# Nanobody mutations at a surface of the glycine cleavage system H protein

A tryptophan, set in a loop between a methionine and an aspartate, marks the site examined here on the glycine cleavage system H protein of Mycoplasmopsis. The binder is a 126-residue nanobody. All structures and effects described come from computational models, and none has been checked by experiment.

Target sequence: MKKLIGKFTLEYLDDKYEYVLRLTPDAQDELISIKELKILVKENSVYSTDELFMIIHTAKEEKEFKMPIKASIIKINNSILAKPSLISSVYDDENWIATLKDINKEEYDKLDEFAMWDRYQSLIS

Starting nanobody: EVQLQASGGGLVQAGGSLRLSCAASGRTDSVKGMAWFRQAPGKEREFVTAISRLGRYTSYTDSVKGRFTISRDNAKNTVYLEMNSLKPEDTAVYYCATVGGDGSYFYLKPEAYVYWGQGTQVTVSS

Computed backbone of the complex, before any changes:
Amino acid sequence: MKKLIGKFTLEYLDDKYEYVLRLTPDAQDELISIKELKILVKENSVYSTDELFMIIHTAKEEKEFKMPIKASIIKINNSILAKPSLISSVYDDENWIATLKDINKEEYDKLDEFAMWDRYQSLIS
Amino acid sequence: EVQLQASGGGLVQAGGSLRLSCAASGRTDSVKGMAWFRQAPGKEREFVTAISRLGRYTSYTDSVKGRFTISRDNAKNTVYLEMNSLKPEDTAVYYCATVGGDGSYFYLKPEAYVYWGQGTQVTVSS
């Protein structure tokens, strides 16, 4: 299950006790012709809500992305650093930004469920 | 300032098909993702399906997966719902809805949606 927060979704992985950070479909659709993507946060570090963590340059503008929630960074997706267009992929194994931990569970549980997830399931069955 | 017009409903026998349309007018540049909800008599309005602004993502409630297909034609500012293998439990008023300019899409909760169509009746007889 994914939850919506700002321009992101957070998916809790129960078997790993970690969260996966991705852009919403809307945020992806706003990124036309990505030229450059910079990640400003480090693995194994803690960041507060609203700290700048990513900058994306498109053909039209520079977009700044701030931490949507206080969290510790576990892992950053090196594939989107090498190929920024992957952040807008429809495939979840390509488009993830970072894995997170130490998110306040009460704050996470209050977030709205995100309903845009079912294409992989219909193709599998 | 966005108006949504749902159409294409009707009476159909179980196993039949219908195609619903939701045409947007007014400030159509404000139209983002679109969703279909349905409401049967005596029940609350429930999420059926949604499509993202560029059509790259879709979502379906479990009871309609494999039977319903959502699509859109942005040149016509219209979203379509192809309903196949219809069942009597699909009988409802079907509403299309969109979120305004705040950027939140594809909530299961109807209160997240700002603009609503008037609805179109779908009746599936056994």

Residues are numbered sequentially along each chain, not by an antibody scheme. Each variant adds one mutation to the working design, the best sequence so far, and is compared with it.

## The CDR3 and CDR2 contacts along the tryptophan loop

The first variant changes Leu108 to Tyr in CDR3, where the leucine rests against target Ala115. Predicted binding is essentially unchanged, and the leucine stays. The tyrosine only grazes target Ala115 and Met116, so its larger ring appears to add little, while binder Arg56 loses a hydrogen bond to target Gln28.

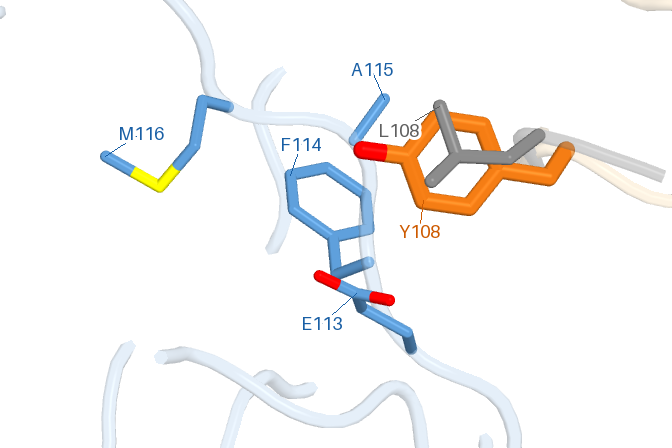
Leu108 to Tyr near target Ala115 and Met116, with the old side chain in gray, the new one in orange and target residues in blue. The close-ups each come from a single predicted structure, whose polar contacts are dashed; the text goes by what most predictions agree on, which may be fewer bonds.

In CDR2, Thr58 lies at the fringe of target Trp117 and Asp118. Mutating Thr58 to Val is predicted to boost binding, and valine enters the working design. Its backbone hydrogen-bonds to that of target Asp118, and it packs against target Tyr120 and Leu123. Binder Arg56 also gains a backbone hydrogen bond with target Tyr120. Replacing a hydroxyl with a methyl preserves the branched shape and probably suits these nonpolar neighbors.

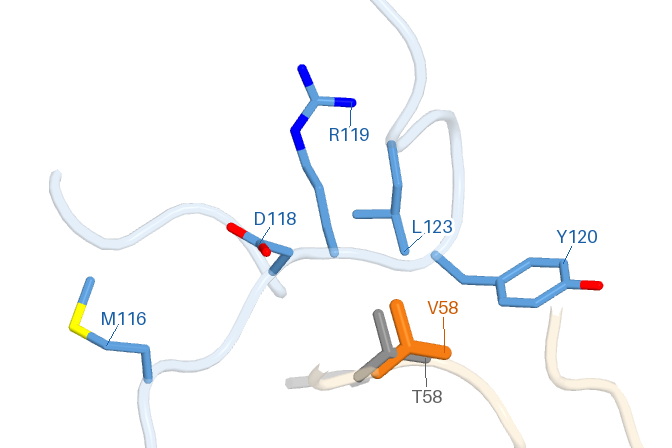
Thr58 to Val beside target Asp118, Tyr120 and Leu123.

## The center of CDR2

Binder Tyr57 lies against target Pro25, Gln28, Val90 and Trp117, and hydrogen-bonds to Gln28 and the backbone of Ser89. With Tyr57 to Phe, predicted binding is weaker. The ring keeps its packing partners but loses the hydrogen bonds, which suggests that the hydroxyl matters. Binder Arg56 also loses its bond to target Gln28, although binder Lys109 gains a salt bridge with target Asp112.

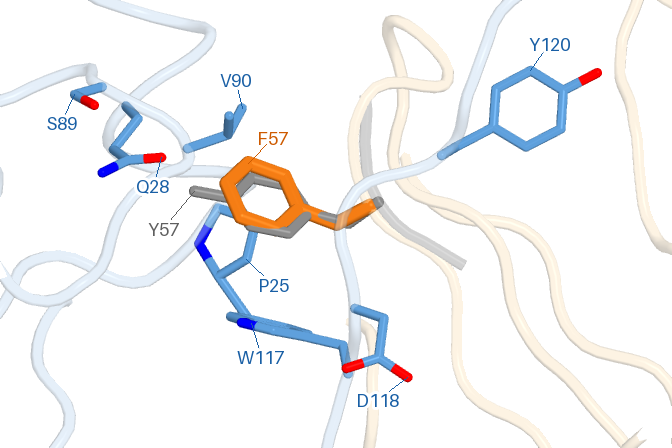
Tyr57 to Phe among target Pro25, Gln28, Ser89, Val90 and Trp117.

The next mutation is Ser52 to Arg, at a small binder residue that touches target Trp117. It is predicted to diminish binding sharply. The model cannot place this variant reliably, so there are no new contacts to interpret. A long, charged side chain may simply not fit beside the tryptophan.

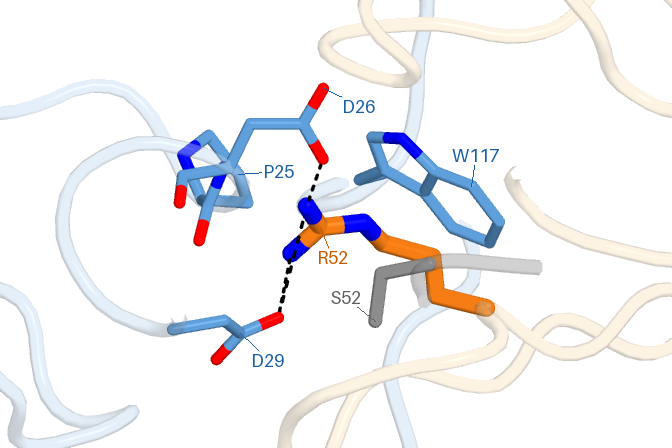
Ser52 to Arg near target Pro25, Asp26, Asp29 and Trp117.

Tyr57 to Asn replaces the binder ring that sits among target Pro25, Gln28, Val90 and Trp117. Predicted binding is much weaker, with no dependable arrangement of the complex. Asparagine can form hydrogen bonds, but it probably lacks both the reach and the nonpolar surface of tyrosine.

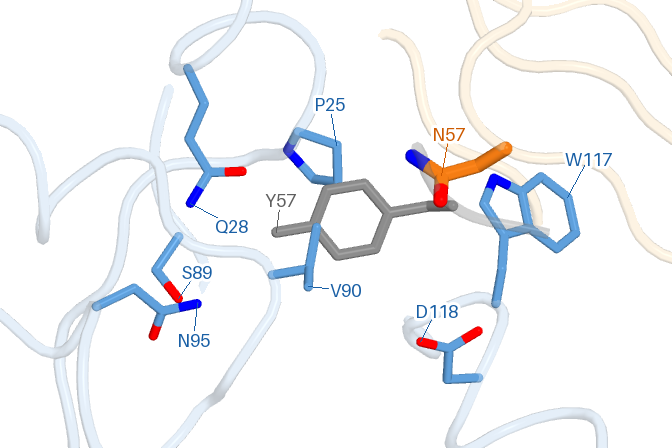
Tyr57 to Asn with target Pro25, Gln28, Ser89, Val90 and Trp117.

Binder Val58, which pairs with the backbone of target Asp118 and touches Tyr120 and Leu123, is changed next. Val58 to Asn is predicted to diminish binding, and its position on the target is again uncertain. Together with the threonine result, this suggests a preference for a nonpolar side chain here. The working design keeps Ser52, Tyr57 and Val58.

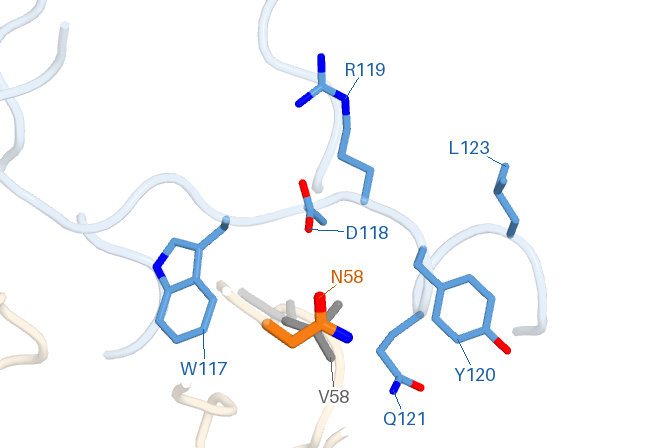
Val58 to Asn near target Asp118, Tyr120 and Leu123.

## CDR3 and CDR2 around target Pro25 and Asp26

Binder Tyr105 hydrogen-bonds to target Asp26 in the starting model but only brushes it in the working design. After Tyr105 to Ser, predicted binding is stronger, and the mutation is carried forward. Ser105 hydrogen-bonds to Asp26 through both backbone and side chain. Binder Phe106 gains contact with target Pro25, and binder Tyr107 with target Phe114, although a salt bridge from binder Lys32 to target Glu30 is lost. The shorter side chain likely lets CDR3 settle closer to the acid.

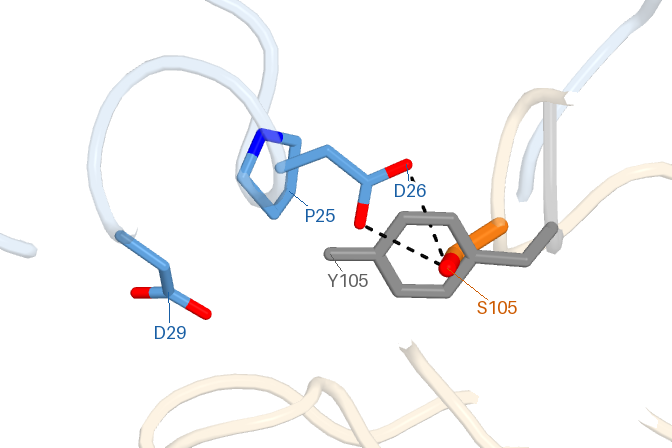
Tyr105 to Ser beside target Pro25, Asp26 and Asp29.

Tyr57 to Trp enlarges the binder ring, which in this model packs against target Pro25, Gln28 and Val90 and hydrogen-bonds to Gln28. The variant has weaker predicted binding and is set aside. Tryptophan keeps those contacts and also reaches target Trp117, Asp118 and Arg119. The contacts therefore do not explain the decline, though the bulkier ring may fit less comfortably.

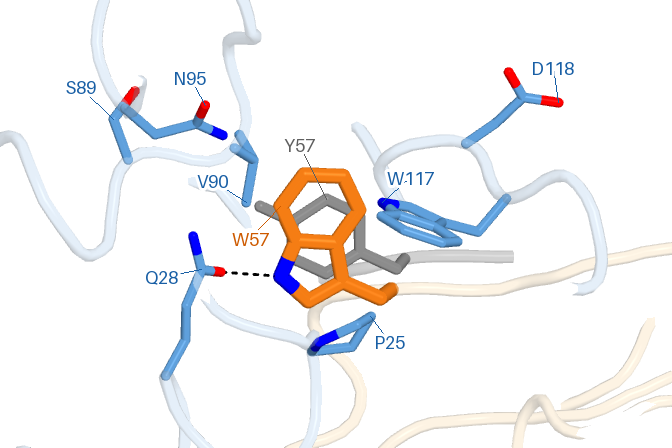
Tyr57 to Trp among target Pro25, Gln28, Val90, Trp117 and Asp118.

Binder Gly55 makes no consistent contact with the target. Gly55 to Thr is predicted to diminish binding greatly, so glycine remains. No reliable complex emerges. Glycine allows backbone angles that are difficult for threonine, and it may be needed to shape the turn that presents binder Leu54, Arg56 and Tyr57.

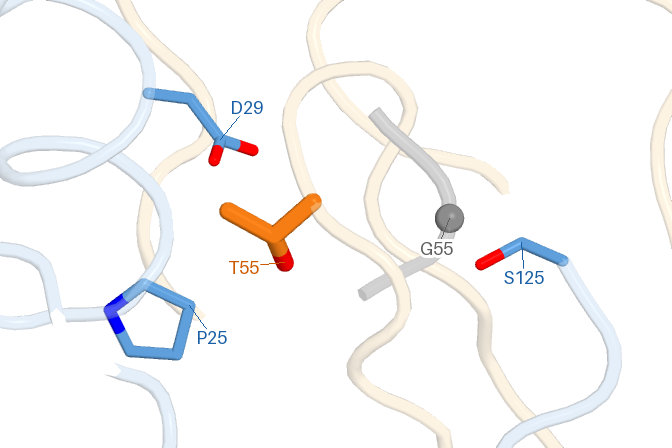
Gly55 to Thr, laid onto the earlier design's pose, with target Pro25, Asp29 and Ser125.

## CDR3 around target Leu4 and Asp112

The next variant mutates Tyr107 to Asn, at a binder residue that leans on target Phe114. Predicted binding is much stronger, and asparagine joins the working design. Asn107 packs against target Leu4 and Asp112 and hydrogen-bonds to the aspartate. Elsewhere, binder Lys65 gains a salt bridge with target Asp118, binder Ser104 bonds to the backbone of target Gly6, and binder Phe106 packs against target Ala115. Binder Ser59 loses contact with target Trp117. A compact amide probably suits this acidic edge and helps the surrounding loop to seat.

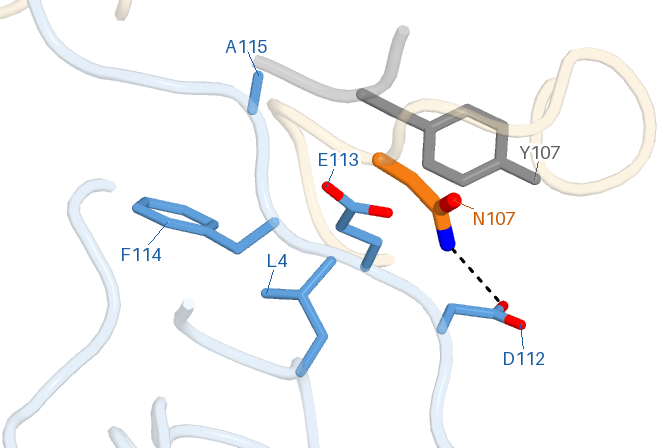
Tyr107 to Asn near target Leu4, Asp112 and Phe114.

Binder Ser104 now touches target Leu4 and hydrogen-bonds to the backbone of Gly6. Changing Ser104 to Lys makes predicted binding much weaker, and serine is retained. The lysine packs against both target residues but loses the hydrogen bond. A short hydroxyl seems better matched to this nearby backbone than a long, charged chain.

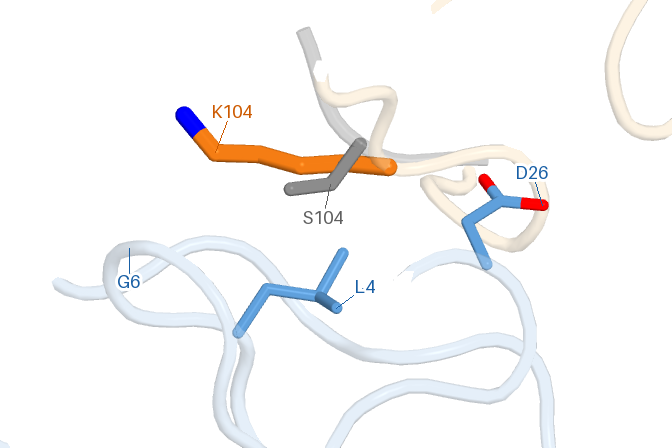
Ser104 to Lys with target Leu4, Gly6 and Asp26.

## The acidic helix

Lys32 to Tyr alters a CDR1 residue that lies against target Asp26. The mutation is predicted to diminish binding substantially and is not kept. Tyrosine finds no stable partner. Hydrogen bonds are lost from binder Arg53, Arg56 and Ser104 to target Asp29, Gln28 and Gly6, respectively, while binder Ser52 gains one to Asp29. Removing a positive charge near target Asp26 and Glu30 may unsettle the wider interface.

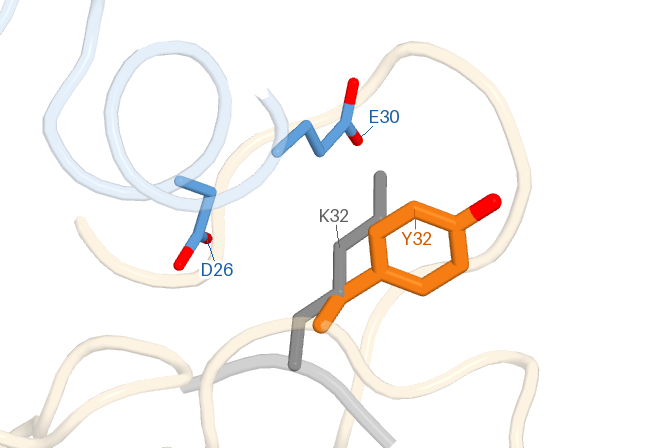
Lys32 to Tyr near target Asp26 and Glu30.

Binder Arg56 forms a salt bridge with target Asp29, hydrogen-bonds to Gln28 and the Ser88 backbone, and touches Val90. For Arg56 to Asp, predicted binding is weaker, so arginine stays. The aspartate keeps the Val90 contact but loses the polar bonds and brings a negative charge close to Asp29. Binder Leu54 also loses its backbone hydrogen bond to Asp29. Repulsion in place of attraction is a likely cause.

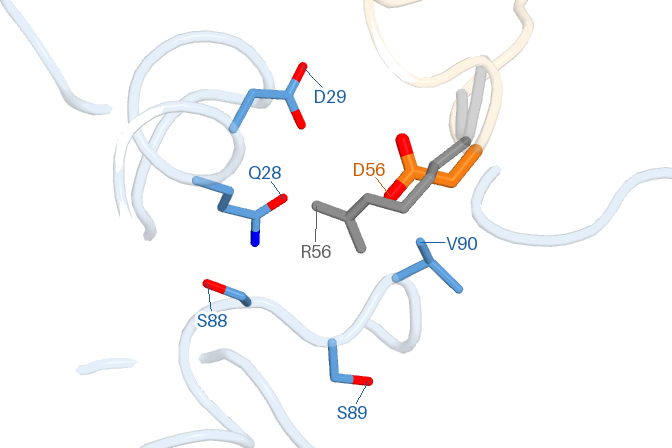
Arg56 to Asp beside target Gln28, Asp29, Ser88 and Val90.

## Side chains facing target Asp112 and Val90

In CDR3, Lys109 packs against target Asp112 and forms a salt bridge with it. Lys109 to Arg leaves predicted binding about the same, and the working design keeps lysine. Arginine makes the same contacts, suggesting that either positive side chain serves.

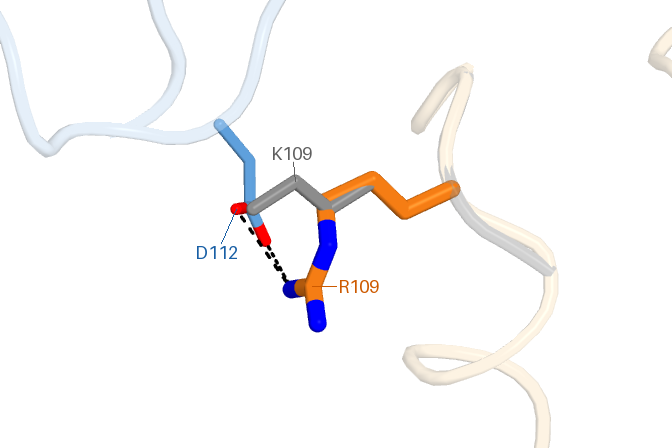
Lys109 to Arg facing target Asp112.

Tyr57 to Val removes the binder ring that packs against target Pro25, Gln28, Val90 and Trp117 and bonds to Gln28 and Ser89. This is predicted to diminish binding, and tyrosine is kept. Valine touches only Pro25. Binder Ser52 and Ser104 gain hydrogen bonds to target Asp29 and Asp26, but binder Lys32, Arg56 and Ser104 lose their contacts with target Asp26, Val90 and Gly6, respectively. Across all the replacements at position 57, the site appears to favor tyrosine's particular combination of ring size and hydroxyl.

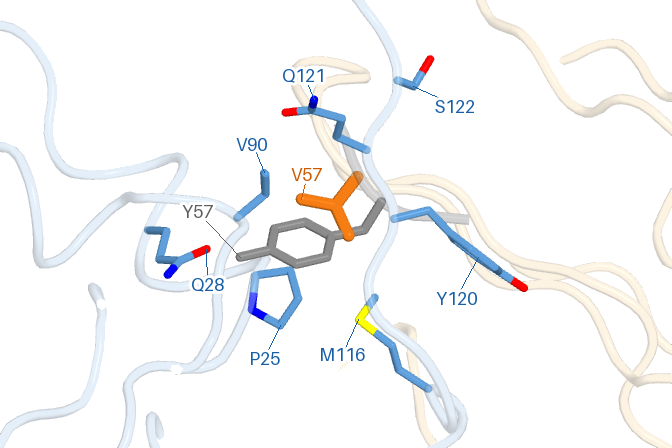
Tyr57 to Val near target Pro25, Gln28 and Val90.

## The complete interface

The best design combines Thr58 to Val, Tyr105 to Ser and Tyr107 to Asn. Its predicted binding is much stronger than that of the starting nanobody, and its interface is modelled with confidence.

Final nanobody: EVQLQASGGGLVQAGGSLRLSCAASGRTDSVKGMAWFRQAPGKEREFVTAISRLGRYVSYTDSVKGRFTISRDNAKNTVYLEMNSLKPEDTAVYYCATVGGDGSSFNLKPEAYVYWGQGTQVTVSS

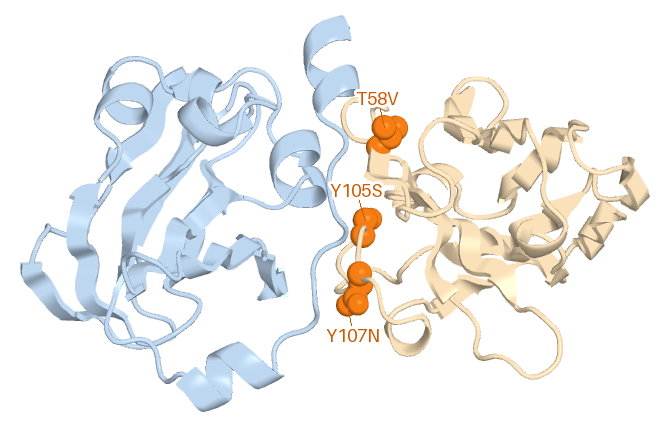
The whole final complex, with the target in pale blue, the binder in pale orange and the side chains that differ from the start as orange spheres.

In CDR2, the predictions favor Tyr57 against target Pro25, Gln28, Val90 and Trp117, with Arg56 paired to target Asp29. They favor a nonpolar valine at binder position 58, which in the final model bonds to the backbone of target Asp118 and packs against Gln121. In CDR3, small polar residues do best: Ser104 for the target Gly6 backbone, Ser105 for Asp26 and Asn107 for Asp112. Between them, binder Phe106, which is never varied, covers target Pro25, Phe114 and Ala115. Positive side chains at binder positions 32, 65 and 109 face target Asp26, Asp118 and Asp112.

The predictions argue against a long, charged residue at binder position 52 or 104, a branched residue in place of Gly55, an acid opposite target Asp29, and any of the tested replacements for Tyr57. They also disfavor tyrosine at binder positions 32, 105 and 107, where a positive charge or a short hydrogen-bond donor appears better suited to the target's aspartates.